# Mutating a nanobody against 5-carboxymethyl-2-hydroxymuconate isomerase

The target is 5-carboxymethyl-2-hydroxymuconate isomerase from Pseudomonadota.

Target sequence: MPHLIIEYSGNLTDFDTSGALKALNQAVAASGQVADTLDIKARAVRQDTYFVGEPGEDQTRHGFVHVTLLLLAGRTPQAKLAISQSLMEVLQTLHYPPSLRVQFSVELRDMERETYGKAFRPASA

Starting nanobody, numbered sequentially along the chain: QVQLVESGGGLVQAGGSLRLSCAASGYLGDIRTYGWFRQAPGKEREGVAAMLTFIDFPLYADSVKGRFTISRDKGKNTVYLQMDSLKPEDTATYYCAARRRGGRGGEYQHWGQGTQVTVSS

Backbone model:
Amino acid sequence: MPHLIIEYSGNLTDFDTSGALKALNQAVAASGQVADTLDIKARAVRQDTYFVGEPGEDQTRHGFVHVTLLLLAGRTPQAKLAISQSLMEVLQTLHYPPSLRVQFSVELRDMERETYGKAFRPASA
Amino acid sequence: QVQLVESGGGLVQAGGSLRLSCAASGYLGDIRTYGWFRQAPGKEREGVAAMLTFIDFPLYADSVKGRFTISRDKGKNTVYLQMDSLKPEDTATYYCAARRRGGRGGEYQHWGQGTQVTVSS
């Protein structure tokens, strides 16, 4: 039951969040590690309040994009690393303002199977 | 070892369509992205569209979304840019580019010679 969360610095004003969400979801789907790709739910959260580095660092020159992927536990370290590398490659191919040094990070976290709840409500025809 | 040859440029009236082709040859096995870029006189080169081959997924610049479509034919090693609803602002030299695995910061290592697209009003 993958949950994908993009957190990005608010100075990425032209960041294509829709394109990023679609490309990252496709990378998770293409990994072969998700049985039902409709379970992949992604969201993007703009960080309007942030700080990079030590006090005194010129905040107008730095941006960041951090991706967290939450997966049910049980995949091998090799499978998780492959997903992490694919997500990182997506982030590096997106467009960013040329005046910014942008830092990218990807973090995978296992969720507990025994406490994960899931249900659905069918749509009305 | 990678050659990229663009074709399909030309003169078209505003609202018209063109389809650009980029024929790729040489050692292609580790190409991770194909990109279309454009450069108008006196302006910096800008990205227009990309095909992330490792996940088979297209990306577009905001200025062309809904009007341009990138696609590829793996059998012919060819990447296409379908350009619809063309505007005079789309006038530029269009370049095909390729990025290999191991490239840093989205840098493209292989470039074609470019094809001219001119959109008259």

All structures and outcomes here come from computed predictions, not from measurements of binding.

## 1. I55S and F57L

With I55S and F57L in CDR2, predicted affinity decreases sharply from the starting design, our first template. Ile55 originally rests against target Gln26 and Ala27, and Phe57 against Lys22, Ala23 and Gln26. The candidate has no reliable docked structure. Lost hydrophobic coverage of this helix is a plausible cause, though neither mutation can be singled out.

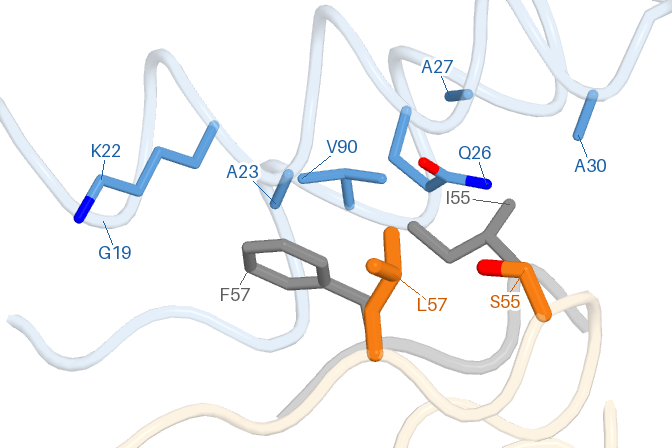
I55S and F57L overlaid on the template's pose near target Lys22, Ala23, Gln26 and Ala27, with old side chains gray, new ones orange and target residues blue. Dashes in these pictures mark polar contacts in a single prediction; the text counts only contacts that most of the models share.

## 2. R32W

R32W in CDR1 increases predicted affinity. Tryptophan gives up arginine's salt bridge to target Glu89 but still lies against it, and binder Thr33 gains a hydrogen bond to that glutamate. Binder Leu59 also reaches target Thr93, while Phe54 leaves target Val90. The benefit may come from this resettling. The candidate becomes the template.

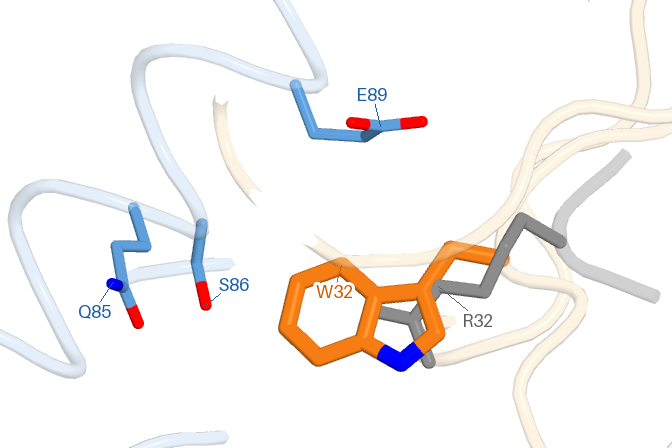
R32W with target Gln85, Ser86 and Glu89.

## 3. L59I

Predicted affinity increases with L59I in CDR2. Leucine touches target Gly19, Thr93 and Leu94, whereas isoleucine keeps only Thr93 and Leu94. Its branch nearer the backbone may fit better, but the contacts alone don't explain the gain. Ile59 joins Trp32 in the template.

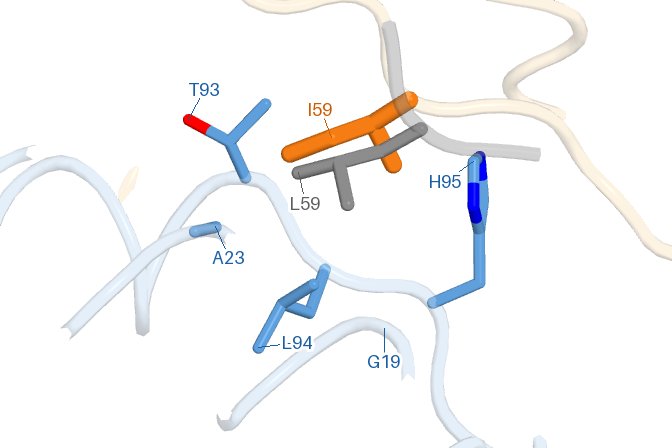
L59I with target Gly19, Thr93 and Leu94.

## 4. I55N

I55N brings a large decrease in predicted affinity. The template's Ile55 leans on target Gln26, and with asparagine no convincing complex forms. The side chains are similar in size, which suggests that hydrophobic character matters here.

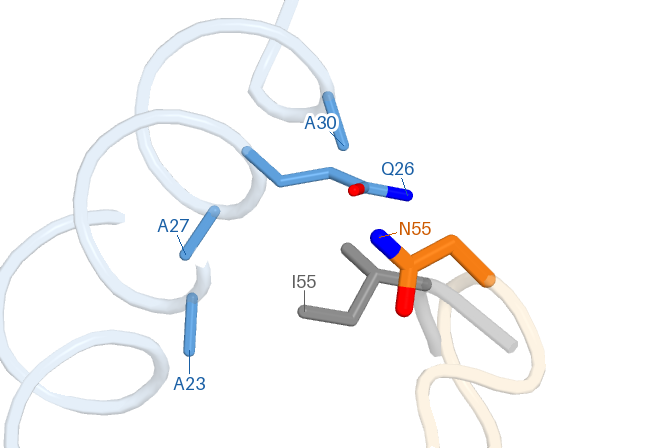
I55N overlaid on the template's pose near target Ala23, Gln26 and Ala27.

## 5. A50E and R101V

Pairing A50E in CDR2 with R101V in CDR3 decreases predicted affinity steeply. Ala50 only grazes target Thr93, while Arg101 hydrogen-bonds to target Gln85. The candidate's placement is uncertain. Valine cannot form that side-chain bond, and glutamate adds bulk and charge, so either could be responsible.

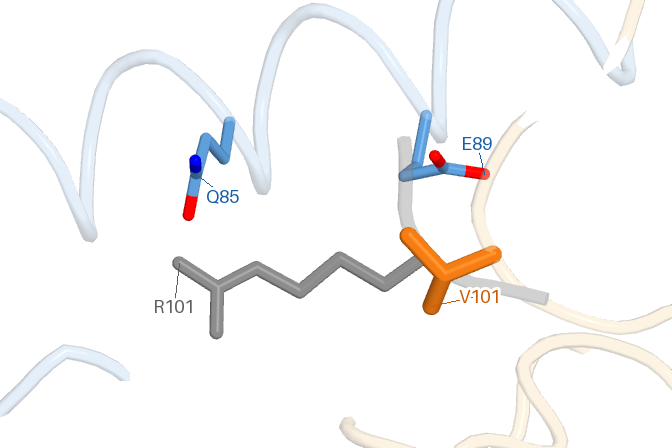
R101V with target Gln85 and Glu89.

## 6. F57W and G106R

F57W with G106R leaves predicted affinity essentially unchanged. Tryptophan covers target Lys22, Ala23 and Gln26 just as phenylalanine does, so a larger aromatic ring seems to fit. In CDR3, Arg106 settles against target Gln92, which glycine only brushes, without a net benefit. The template stays as it is.

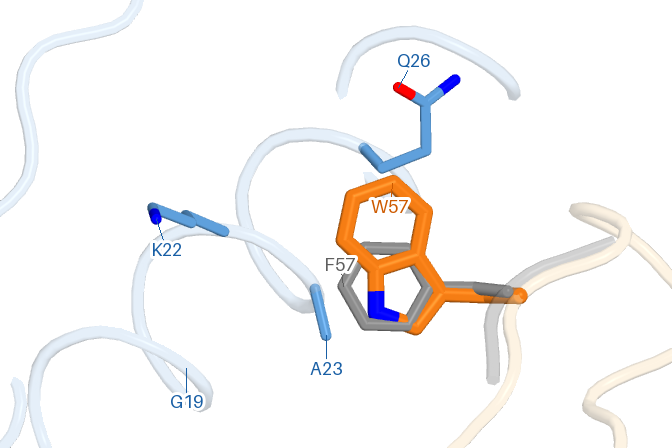
F57W with target Lys22, Ala23 and Gln26.

## 7. R99Q

After R99Q in CDR3, predicted affinity decreases dramatically. Arg99 forms a salt bridge with target Glu89 and hydrogen-bonds to its backbone and to Thr93. With glutamine, the nanobody finds no dependable position. Being shorter and neutral, glutamine probably cannot sustain this network.

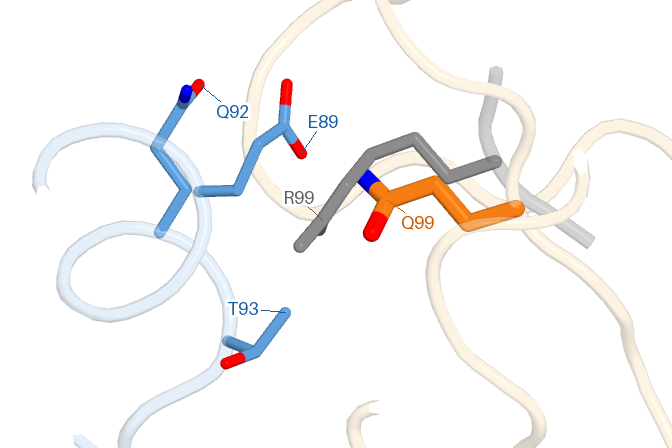
R99Q with target Glu89, Gln92 and Thr93.

## 8. F57D

F57D greatly decreases predicted affinity. The ring lying across target Lys22, Ala23 and Gln26 gives way to a small carboxylate, and no clear binding mode remains. Although aspartate could in principle pair with Lys22, this patch appears to prefer broad nonpolar cover.

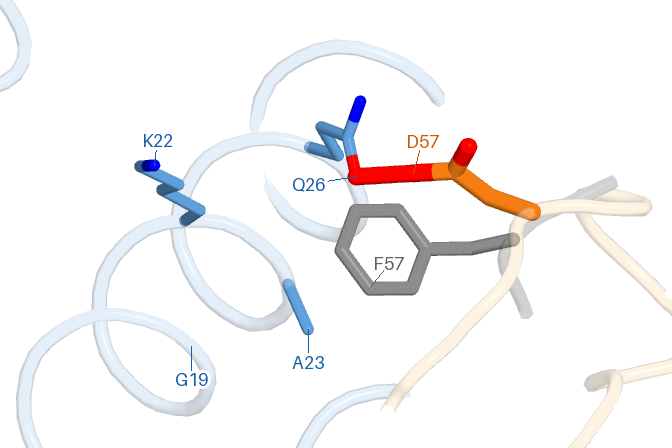
F57D with target Lys22, Ala23 and Gln26.

## 9. I59K and G103N

Together, I59K and G103N decrease predicted affinity by a wide margin. Lys59 keeps target Thr93, loses Leu94 and forms a salt bridge with Asp16, but binder Lys65 loses its own bridge to that aspartate. In CDR3, glycine's faint touch on target Gln92 disappears with asparagine. Binder Phe57 also slips off target Lys22 and Gln26, despite small packing gains nearby. The new salt bridge seems merely to replace an old one.

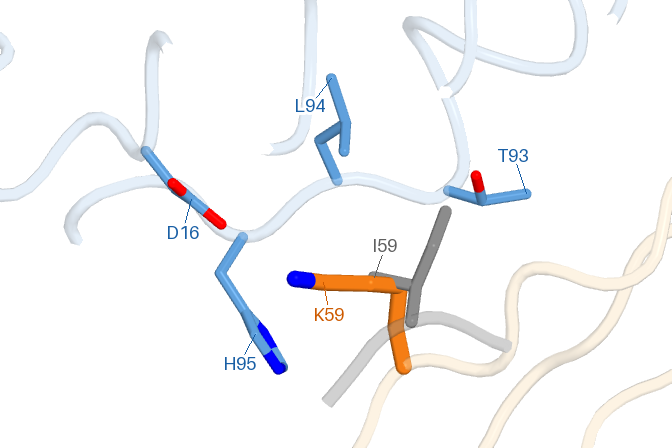
I59K with target Asp16, Thr93 and Leu94.

## 10. T33F and R99E

Predicted affinity decreases heavily with T33F and R99E. Both original residues engage target Glu89, and the candidate cannot be docked with confidence. Phenylalanine lacks Thr33's hydroxyl, while Glu99 would put a negative charge beside another. Losing Arg99 is already costly in candidate 7, so the share due to T33F is unclear.

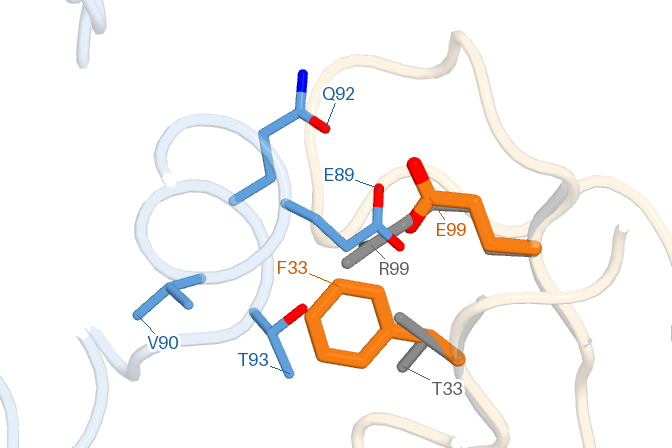
T33F and R99E overlaid on the template's pose near target Glu89 and Thr93.

## 11. L52K and G106Y

The combination of L52K and G106Y gives a major decrease in predicted affinity. Leu52 in CDR2 nestles against target Glu89, Val90 and Thr93, while Gly106 just skims Gln92. No trustworthy complex emerges. Burying a charge beside Val90 is a likely problem, although the bulky tyrosine may contribute.

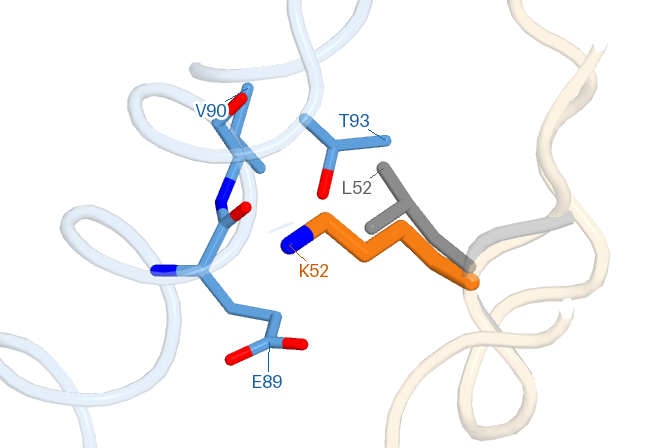
L52K overlaid on the template's pose near target Glu89, Val90 and Thr93.

## 12. T33H

With T33H, predicted affinity decreases sharply. Threonine hydrogen-bonds to target Glu89, and the histidine version has no well-defined placement. Histidine can donate a hydrogen bond too, but its ring, like phenylalanine's, may be too large here.

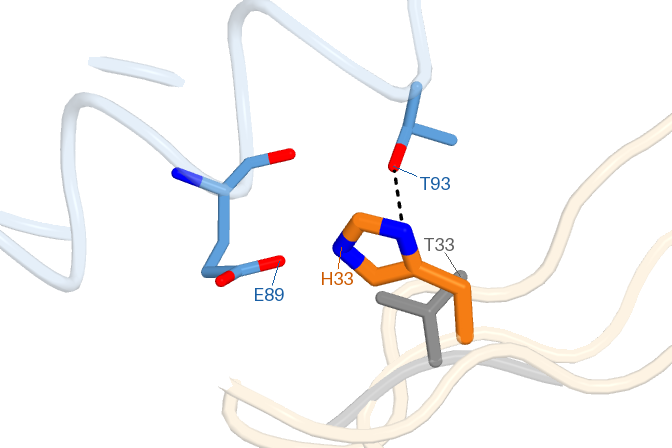
T33H with target Glu89 and Thr93.

## 13. I55H

I55H causes a steep decrease in predicted affinity. Isoleucine's contact with target Gln26 is not replaced by any reliable arrangement. Serine, asparagine and histidine differ in size but are all polar, which points to a preference for a nonpolar residue.

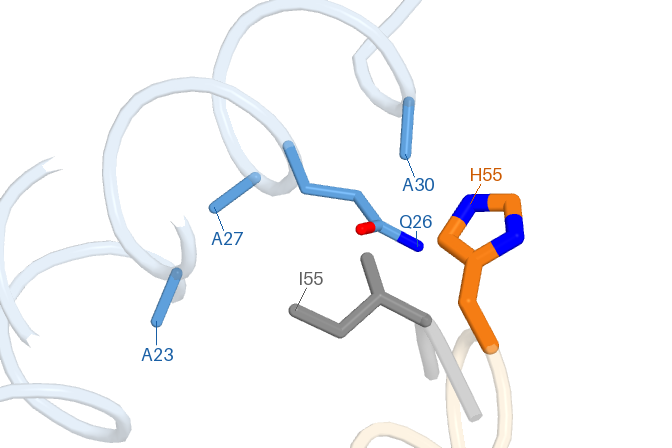
I55H overlaid on the template's pose near target Ala23, Gln26 and Ala27.

## 14. W32R and G105N

Making W32R and G105N increases predicted affinity. Trp32 lies against target Ser86 and Glu89 in the template; the restored arginine keeps the Glu89 contact and hydrogen-bonds to Ser86, without its original salt bridge. Asn105 in CDR3, like glycine, only brushes target Gln92, but neighboring Arg104 gains a backbone hydrogen bond to it. Binder Ile55 also reaches target Ala23.

Since leaving arginine helps in candidate 2, the preference at position 32 may depend on its surroundings, or Asn105 may supply the gain. Both mutations enter the template.

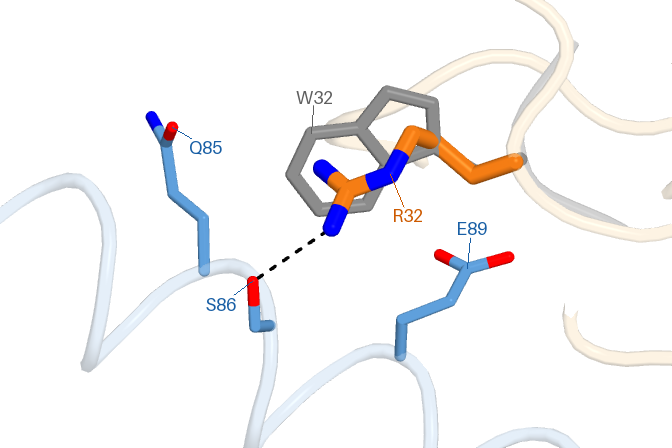
W32R with target Gln85, Ser86 and Glu89.

## 15. F57I and R104Q

Predicted affinity decreases with F57I and R104Q. Ile57 holds target Gln26 but loses Lys22 and Ala23. Gln104 preserves the backbone hydrogen bond to target Gln92, which needs no particular side chain. Target Glu89 gains a salt bridge from binder Arg32 but loses Arg99's bridge, Thr33's hydrogen bond and Leu52's packing, apparently a poor exchange.

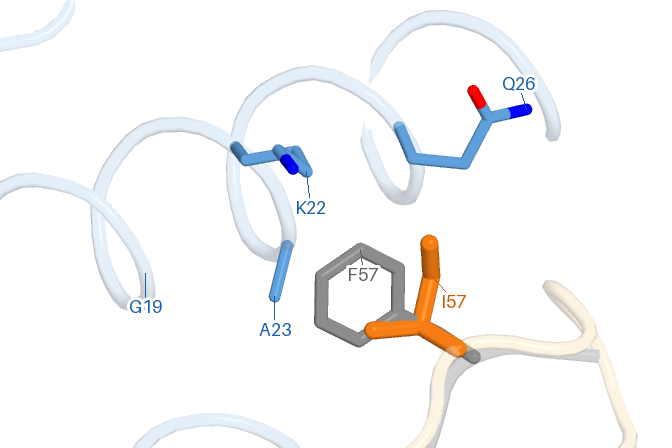
F57I with target Lys22, Ala23 and Gln26.

## 16. I59F

I59F decreases predicted affinity substantially. The ring retains target Thr93 and Leu94 and adds Gly19 and Ala23. However, binder Ala61 loses its backbone hydrogen bond to target His95, and Thr33 and Arg99 lose their polar links to the Glu89 side chain as Arg32 takes over. The extra bulk probably pushes the nanobody out of register.

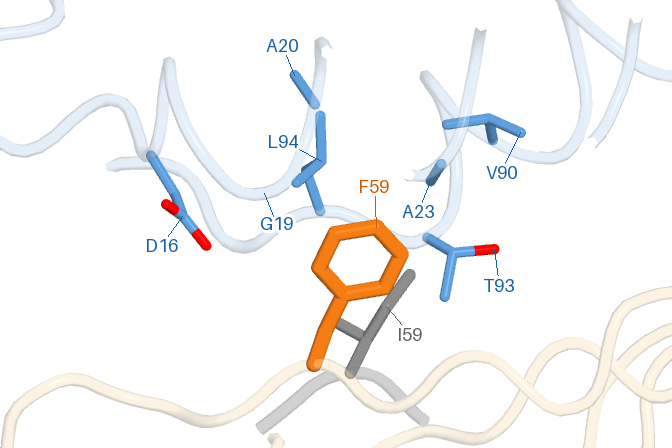
I59F with target Gly19, Ala23, Thr93 and Leu94.

## 17. F57I

On its own, F57I produces a large decrease in predicted affinity. Isoleucine again keeps only target Gln26, and binder Ile55 loses target Ala23. Hydrophobicity seems insufficient without a ring's breadth. R104Q appears to soften the loss in candidate 15, for reasons the contacts don't reveal.

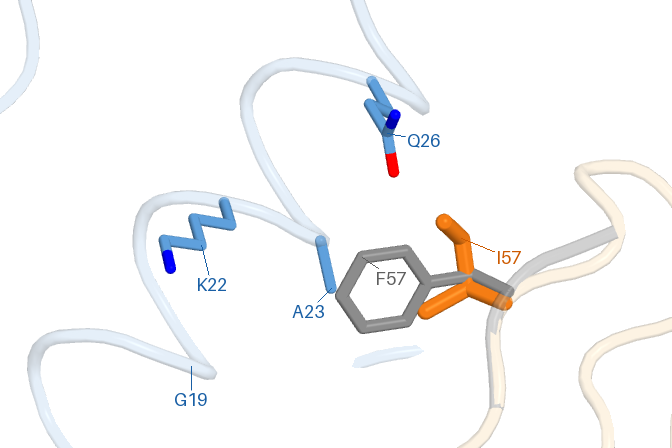
F57I with target Lys22, Ala23 and Gln26.

## 18. F54K

With F54K in CDR2, predicted affinity decreases strongly. Phenylalanine rests on target Ser86 and Glu89, while the lysine version has no credible docking. A flat surface against this helix seems more useful than another positive charge near the glutamate.

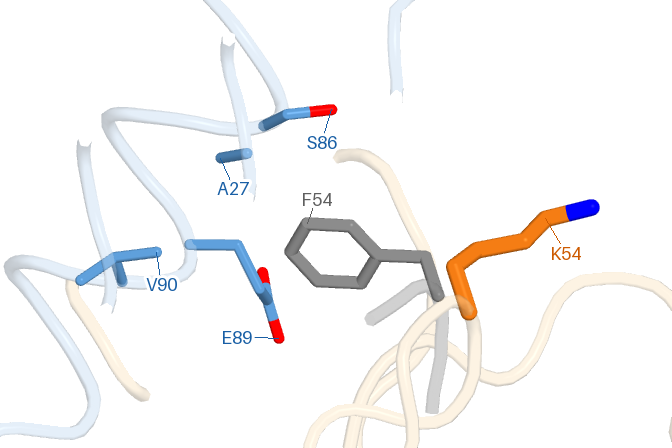
F54K overlaid on the template's pose near target Ser86, Glu89 and Val90.

## What the predictions favor

Candidate 14 is the best overall, with a confidently modelled interface and much higher predicted affinity than the start. Position 32 has returned to arginine, leaving L59I and G105N as the only differences.

Final sequence: QVQLVESGGGLVQAGGSLRLSCAASGYLGDIRTYGWFRQAPGKEREGVAAMLTFIDFPIYADSVKGRFTISRDKGKNTVYLQMDSLKPEDTATYYCAARRRGGRNGEYQHWGQGTQVTVSS

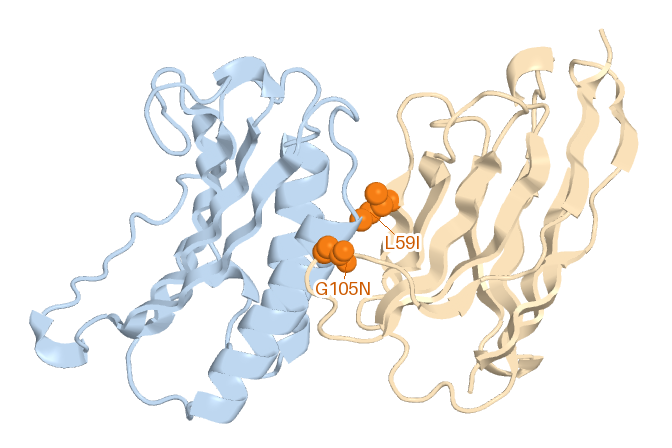
The final complex, with the target pale blue, the binder pale orange and the side chains that differ from the start as orange spheres.

Around target Glu89, the predictions favor a long, positive Arg99 and a small, hydrogen-bonding Thr33, flanked by nonpolar Leu52 and aromatic Phe54. Binder position 32 accommodates arginine or tryptophan. Along target Lys22, Ala23 and Gln26, they favor an aliphatic residue at binder position 55 and an aromatic ring at 57. Against target Thr93 and Leu94, compact isoleucine does best at position 59.

At the edges, the favored design links binder Lys65 to target Asp16, Ala61 to His95, Arg101 to Gln85, and Gly103 and Arg104 to Gln92, though these links are not tested in isolation.

The predictions argue against polar or charged replacements in the hydrophobic CDR2 patch, rings at binder positions 33 and 59, and removal of the positive charge at 99. An added contact or salt bridge tends not to pay when it displaces those already holding the interface together.